# Shaping a minibinder for a BlaI/MecI/CopY family regulator

The binder covers a surface with two parts: a largely polar loop and helix near the target's N-terminus, and a helical patch rich in phenylalanine and edged with charged residues. The target is a BlaI/MecI/CopY family transcriptional regulator from Bombilactobacillus bombi.

Target sequence: MHREEIHIKKLTNKELQIMQVFWNSEIPLSARNVIQIDPSMSQNTVQTLVRKLLLNDFLKVATVDYSGTVLARKYLPLISEKEYFLSVFPISKIKQFINAFIDTTDNKKDLENIKKRVESKIEKFNSSGNN

Starting binder, 93 residues: EKIISDLQILMGFFVHVLFPVFASRLGPDDEEVKELAREFRKAASNGDTEEFFKVLDRFEKLLKEKNFPGILKIVKKFVEELKEEEEEEEEEQ

Here is the predicted structure of the unmutated complex.
Amino acid sequence: MHREEIHIKKLTNKELQIMQVFWNSEIPLSARNVIQIDPSMSQNTVQTLVRKLLLNDFLKVATVDYSGTVLARKYLPLISEKEYFLSVFPISKIKQFINAFIDTTDNKKDLENIKKRVESKIEKFNSSGNN
Amino acid sequence: EKIISDLQILMGFFVHVLFPVFASRLGPDDEEVKELAREFRKAASNGDTEEFFKVLDRFEKLLKEKNFPGILKIVKKFVEELKEEEEEEEEEQ
């Protein structure tokens, strides 16, 4: 039995700043690209924190390319900004806002769509969980 | 290397989770809605709680003008949570 904790760690302010550069980019970025986009941070800081973000599963390596004579890793976010804030937001408050949304909506079609998504998710869970 | 605060988490959740849902119902192509999105994102990114409250006030006015009382109730609940968190952080100083 594994005692692994699977949870998304809260970012520091500088880590968030770096992740926001990645989240705003349509293409993979190297640590050098991050500094070029946001020069408020030193190269040593960015290189150190990108390594931490990679190890903590916020980033993945997308490609490895030469830049002159030096190989450079380029990264993509492993989770979206939306997924990040959903994960760190207290679950009890999420339930409250979900309930408030359901209670206040006047749109039956929205409720039917929510119902279908819930049923589909439960069905997939039951199919997987029967193993 | 300070971990982001609960205020920053609340603001980020609003900007990236709640507001996009509200914008889709208000009309995502509406110029006023798009401007609010930009202003929310900027205030949250900067950790500027005061500016974030100012943008929320303008959003509440828009929701009243366009007659979205359900969304307005949700936003008012969020404002209460944000104010409570602001008070807790001030008391811990």

The binder meets this surface with its N-terminal loop and its first and fourth helices. Every structure and outcome here is a computer prediction, with no laboratory measurement behind it. Each design adds mutations to the reference, the best binder so far, and is compared with it.

## Design 1: L10D, F13L, R25H

Q: On the binder's first helix, Leu10 touches target Phe89, Phe13 touches target Leu86 and Phe89, and Arg25 touches target Phe101. What happens when all three change?

A: The mutations are predicted to be severely damaging and are dropped. No reliable pose emerges, so new contacts are unknown. Aspartate's charge may suit a nonpolar patch poorly, but no mutation can be singled out.

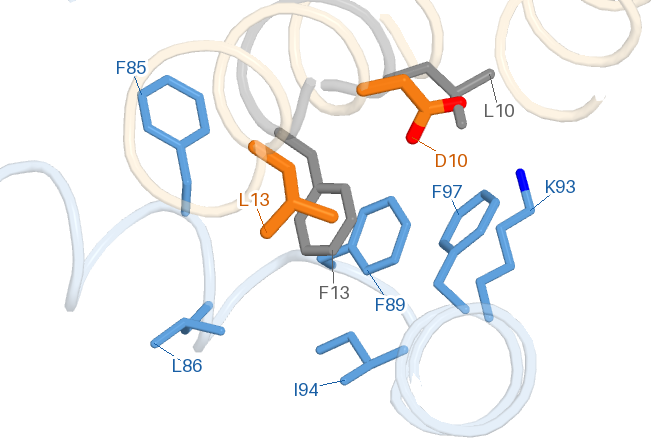
F13L and L10D near target Leu86 and Phe89, with old side chains gray, new ones orange and target residues blue. Only one of the repeated predictions is pictured each time, with dashes for its possible hydrogen bonds; the text follows the consensus of the predictions, so the two can differ.

## Design 2: E1D, G70E

Q: The binder's terminal Glu1 rests on target Thr12, while Gly70, in the fourth helix, grazes target Thr104. What comes of shortening one and enlarging the other?

A: The pair is predicted to be tolerated, leaving the reference unchanged. Asp1 hydrogen-bonds to target Thr12 and the backbone of Asn13 and Lys14, and Glu70 reaches target Thr104 and Thr105. These added contacts bring no clear benefit.

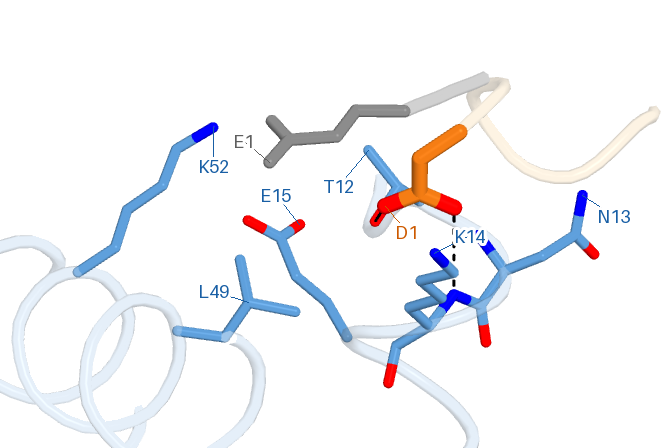
E1D beside target Thr12, Asn13 and Lys14.

## Design 3: I3A, F13L

Q: Ile3, in the binder's loop, lies against target Lys10, and binder Phe13 against target Leu86 and Phe89. How do smaller side chains fare?

A: The design scores far below the reference. Both new residues keep those partners, but binder Lys2 loses its hydrogen bonds to target Asn13, and binder Ile4 leaves target Tyr84. A less well seated loop may be the cause.

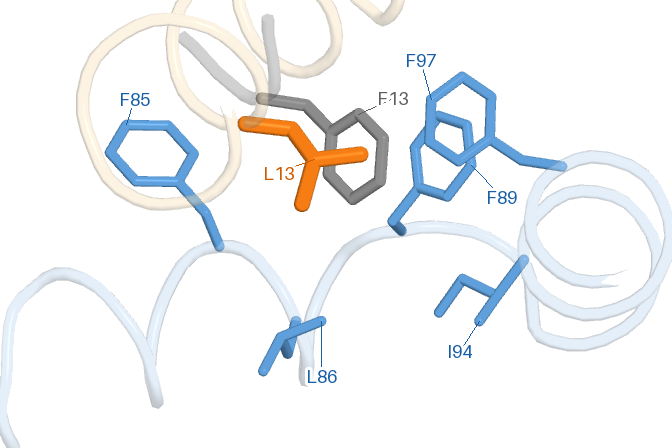
F13L among target Phe85, Leu86 and Phe89.

## Design 4: I4V, L10G, V17Y

Q: Binder Ile4 pairs its backbone with target Leu11 and touches Asn13, Leu16 and Tyr84. Binder Leu10 and Val17 cover target Phe89 and Leu86, respectively. What if the first two shrink and the third grows?

A: The calculation disfavors this combination. Val4 keeps the backbone bond but misses target Tyr84, and Gly10 hardly reaches Phe89. Tyr17 adds a hydrogen bond to the backbone of target Lys82, which apparently cannot offset the lost nonpolar packing.

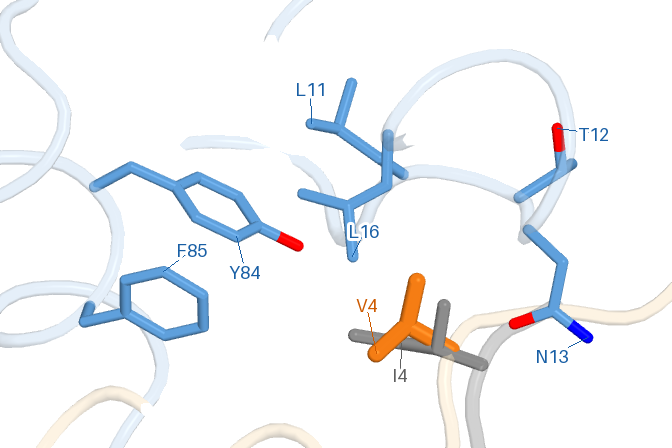
I4V near target Leu11, Leu16 and Tyr84.

## Design 5: F13Y, K77F

Q: Binder Phe13 sits on target Leu86 and Phe89, and Lys77, in the fourth helix, lies along target Gln96. What do a hydroxyl on the first and a ring at the second do?

A: They are predicted to diminish binding. Tyr13 keeps the same partners. Phe77 spreads onto target Phe97 and Ala100 while binder Ile74 loses both, so the new ring may simply displace a useful neighbor.

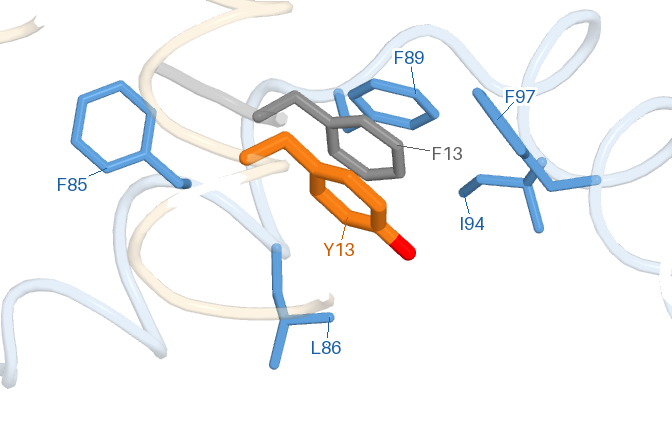
F13Y beside target Leu86, Phe89 and Ile94.

## Design 6: E1D, L10F

Q: Binder Glu1 touches target Thr12, and binder Leu10 touches target Phe89. How do aspartate and phenylalanine compare?

A: This design is predicted to bind better and becomes the reference. Asp1 again bonds to target Thr12 and the backbone of Asn13 and Lys14, at the start of a helix, where negative charge is generally welcome. Phe10 spans target Phe89 and Lys93. Its broader surface plausibly helps, though neither mutation is tested alone.

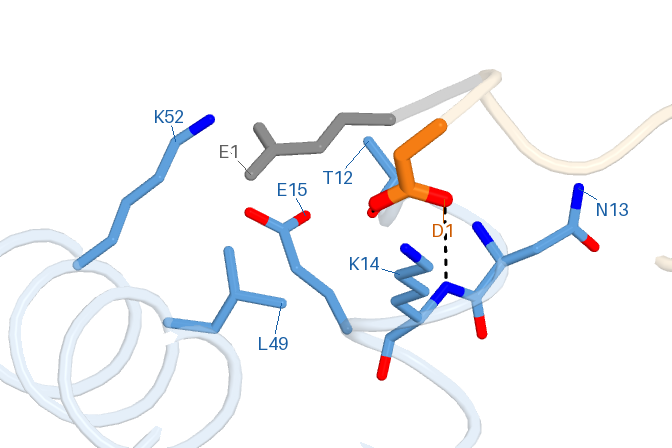
E1D with target Thr12, Asn13, Lys14 and Glu15.

## Design 7: F13L, I74F

Q: Binder Phe13 contacts target Leu86 and Phe89, and binder Ile74 now contacts target Phe97, Ala100, Phe101 and Thr104. What if one loses a ring and the other gains one?

A: The result is about level with the reference, which stays. Leu13 adds target Phe85, and Phe74 covers much the same patch as isoleucine. F13L is thus tolerable in this setting, a warning against blaming it alone for designs 1 and 3.

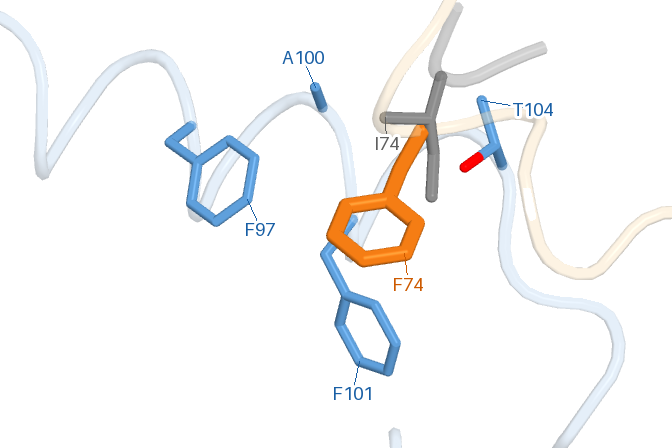
I74F against target Phe97, Ala100, Phe101 and Thr104.

## Design 8: P69E, I71L, F78Y

Q: In the binder's fourth helix, Pro69 and Ile71 have no lasting target contact, and Phe78 only brushes target Phe89. What follows from changing all three?

A: The set is predicted to be advantageous and joins the reference. Leu71 reaches target Phe101 and Tyr78 rests on target Phe97, while Glu69 stays unengaged. Binder Leu18, Val21 and Phe22 also gain contact with Phe101. Fuller burial of these target rings is a likely reason, although the credit cannot be divided.

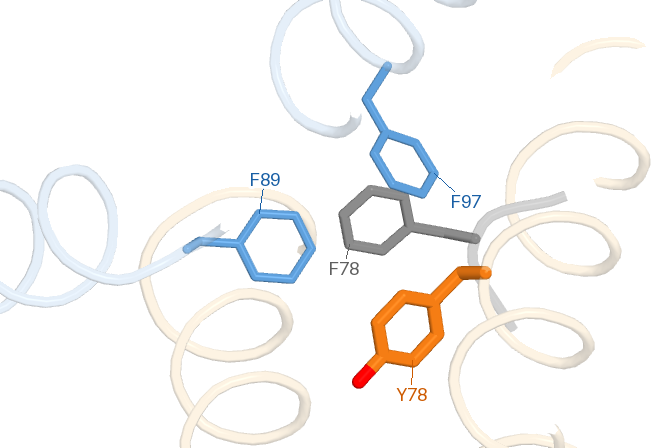
F78Y near target Phe89 and Phe97.

## Design 9: L72V, I74Q

Q: Binder Leu72 has no regular target partner, whereas Ile74 meets target Phe97, Ala100, Phe101 and Thr104. How do valine and glutamine do here?

A: The design scores below the reference. Val72 remains off the interface, and Gln74 only skims target Gln96, Phe97 and Ala100. A polar amide is probably a poor cover for this mostly nonpolar patch.

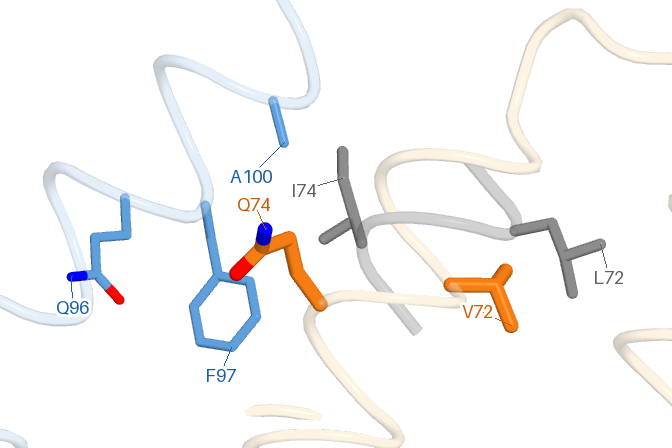
I74Q and L72V with target Gln96, Phe97 and Ala100, the old binder overlaid on the new pose.

## Design 10: D1G, K2E, I3V

Q: In the binder's loop, Asp1 bonds to target Thr12, Asn13 and Lys14, the Lys2 backbone bonds to Asn13, and Ile3 touches target Lys10. What does rewriting this stretch do?

A: The binder is predicted to bind worse. Glu2 and Val3 preserve their predecessors' contacts, but Gly1 merely grazes Thr12. Losing the aspartate's hydrogen bonds may contribute.

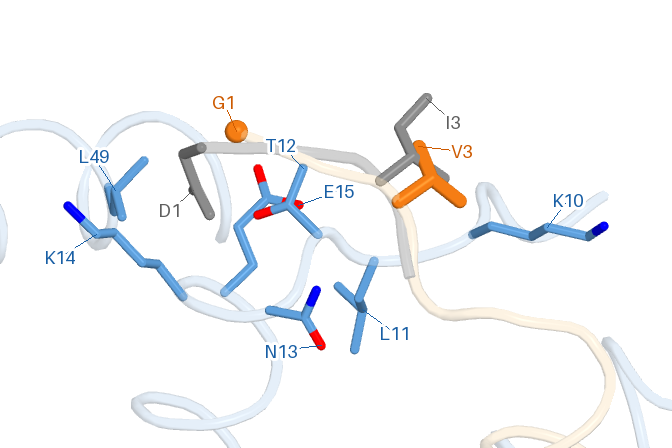
D1G and I3V along target Lys10, Thr12, Asn13 and Lys14.

## Design 11: D1L, I9F, I74W

Q: Binder Asp1 bonds around target Thr12, first-helix Ile9 touches target Lys10, Val88 and Phe89, and binder Ile74 covers the target's Phe101 patch. What if all become bulkier?

A: The calculation strongly disfavors the design. Leu1 loses the hydrogen bonds, Phe9 adds target Tyr84 and Phe85, and Trp74 trades target Phe101 and Thr104 for Gln96. Binder Ile4 also loses Tyr84, suggesting that added bulk disturbs the existing fit.

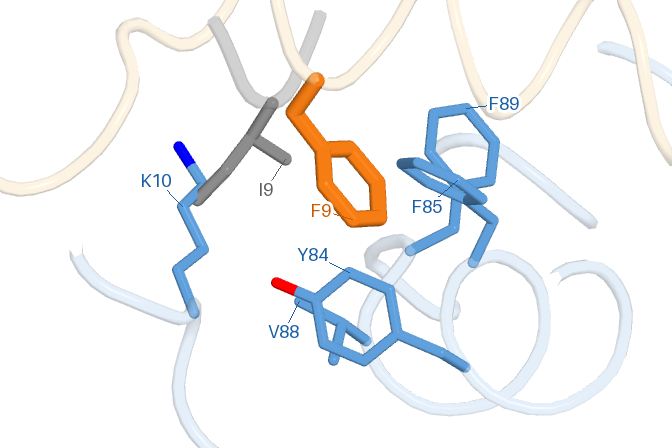
I9F among target Lys10, Tyr84, Phe85, Val88 and Phe89.

## Design 12: K2P, I3L

Q: Binder Lys2 holds target Asn13 through backbone hydrogen bonds, and binder Ile3 leans on target Lys10. What happens with proline and leucine?

A: The mutations are predicted to be tolerated but are not carried forward. Pro2 keeps the bonds, and Leu3 touches target Lys10 and Thr12. Position 2 seems to work mainly through its backbone.

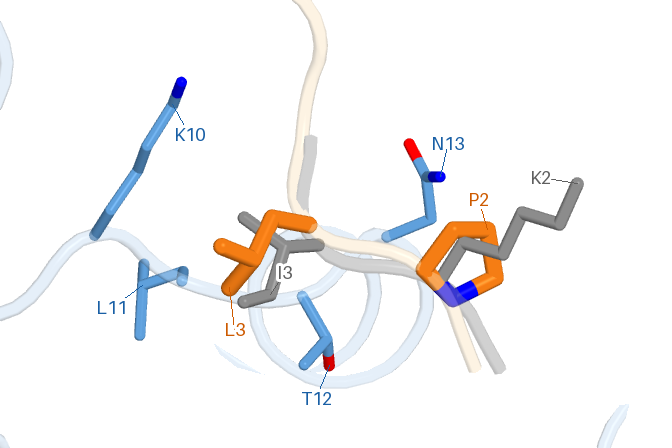
I3L and K2P beside target Lys10, Thr12 and Asn13.

## Design 13: R25L, N67G

Q: Binder Arg25 now hydrogen-bonds to target Thr104 and the Phe101 backbone, and touches Thr105. Asn67, in a binder loop, has no stable target contact. How do leucine and glycine fare?

A: Together they are predicted to diminish binding. Neither engages the target. Leucine lacks arginine's reach and hydrogen-bond donors, a plausible cause, though glycine could also loosen its loop.

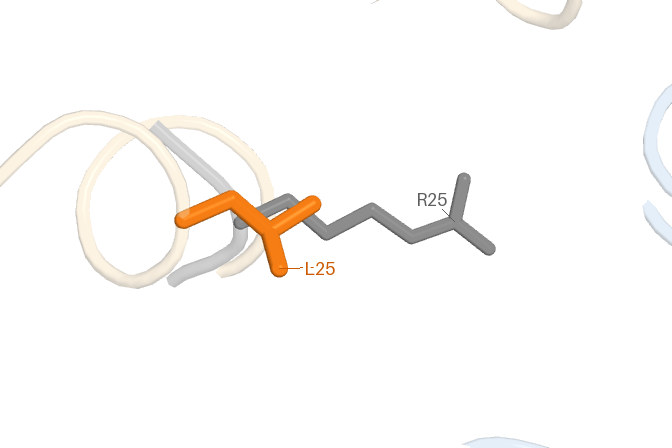
R25L with the old binder overlaid on the new pose and no target residue near enough to draw.

## Design 14: I3L, E91A

Q: Binder Ile3 touches target Lys10, while Glu91, late in the fourth helix, has no consistent target partner. What do leucine and alanine change?

A: This design scores below the reference. Leu3 again adds target Thr12, and Ala91 stays unengaged. Binder Leu18 and Phe22 lose target Phe101, but the mutated residues' own contacts do not explain the result.

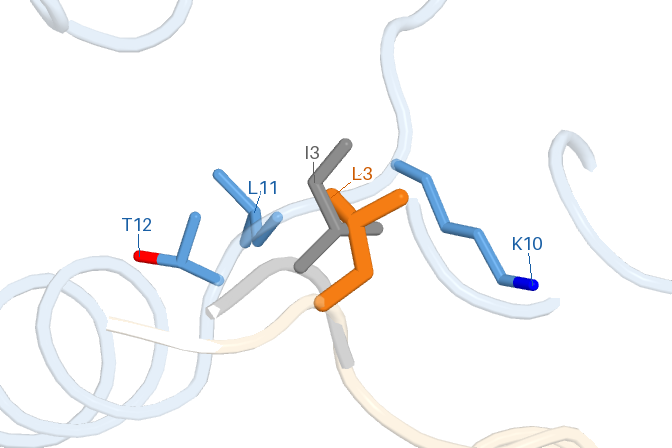
I3L near target Lys10, Leu11 and Thr12.

## Design 15: Q8K, H16F

Q: On the binder's first helix, Gln8 hydrogen-bonds to target Asn13, and His16 bonds to target Glu81 while touching Phe85. What follows from lysine and phenylalanine?

A: The pair is predicted to be highly damaging. Both hydrogen bonds vanish, although Phe16 still touches Glu81 and Phe85. The pose shifts, and binder Asp1 loses target Thr12. One or both original polar contacts may help align the binder.

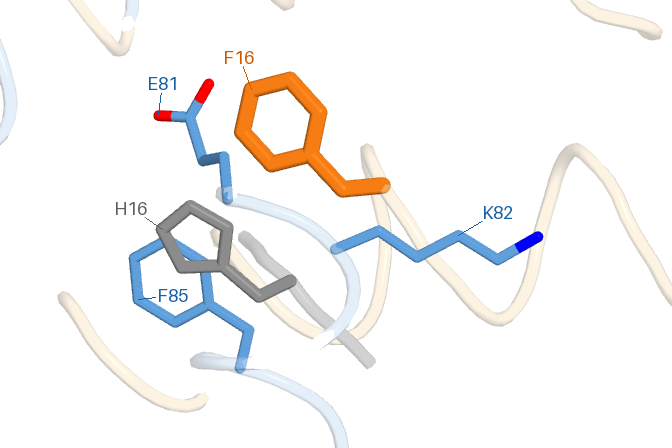
H16F near target Glu81, Lys82 and Phe85, the old binder overlaid on the new pose.

## Design 16: I4N, I74W

Q: Binder Ile4 pairs with the backbone of target Leu11 and touches Thr12, Asn13, Leu16 and Tyr84. Binder Ile74 covers the target's Phe101 patch. What do asparagine and tryptophan do?

A: The design is predicted to bind much worse. Asn4 keeps the backbone pairing and bonds to Asn13, but leaves Tyr84. Trp74 again misses target Phe101 and Thr104. Poorer nonpolar packing at either site could be responsible.

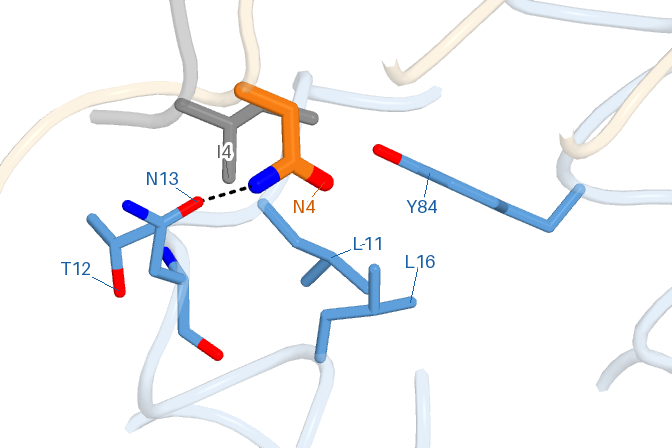
I4N among target Leu11, Asn13, Leu16 and Tyr84.

## What this target wants from a binder

Design 8 is the best overall. It carries E1D, L10F, P69E, I71L and F78Y, scores far above the starting binder and has a confidently predicted interface.

Final sequence: DKIISDLQIFMGFFVHVLFPVFASRLGPDDEEVKELAREFRKAASNGDTEEFFKVLDRFEKLLKEKNFEGLLKIVKKYVEELKEEEEEEEEEQ

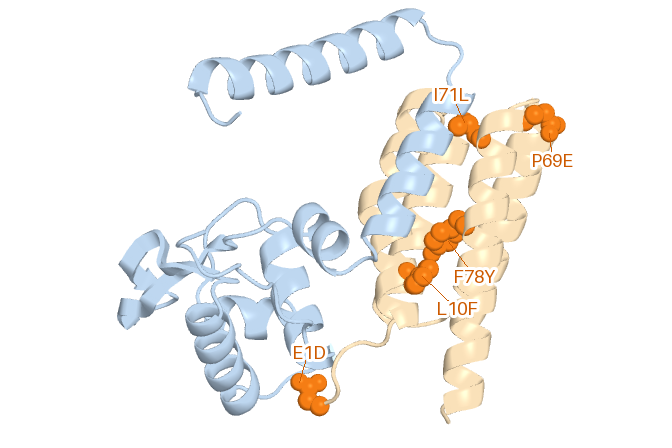
The whole final complex, with the target pale blue, the binder pale orange and side chains that differ from the start as orange spheres.

In the binder's loop, the predictions favor aspartate at position 1 to bond around target Thr12, backbone pairing at positions 2 and 4, and isoleucine at 4 to reach target Leu16 and Tyr84.

Across the aromatic patch, they favor largely nonpolar side chains: binder Ile9, Phe10 and Phe13 around target Phe89, and binder Leu18, Val21, Phe22, Leu71, Ile74 and Tyr78 over target Phe97 and Phe101. At the edges, they favor hydrogen bonding by binder Gln8, His16 and Arg25. Modelled salt bridges join binder Asp6 to target Lys10 and binder Glu81 to target Lys93, though no mutation tests them.

The calculation disfavors designs that shrink binder position 3, 4 or 10, put polar residues at 4, 10 or 74, place tryptophan at 74, or remove the edge hydrogen bonds. Because the mutations come in groups, these preferences for single positions remain inferences.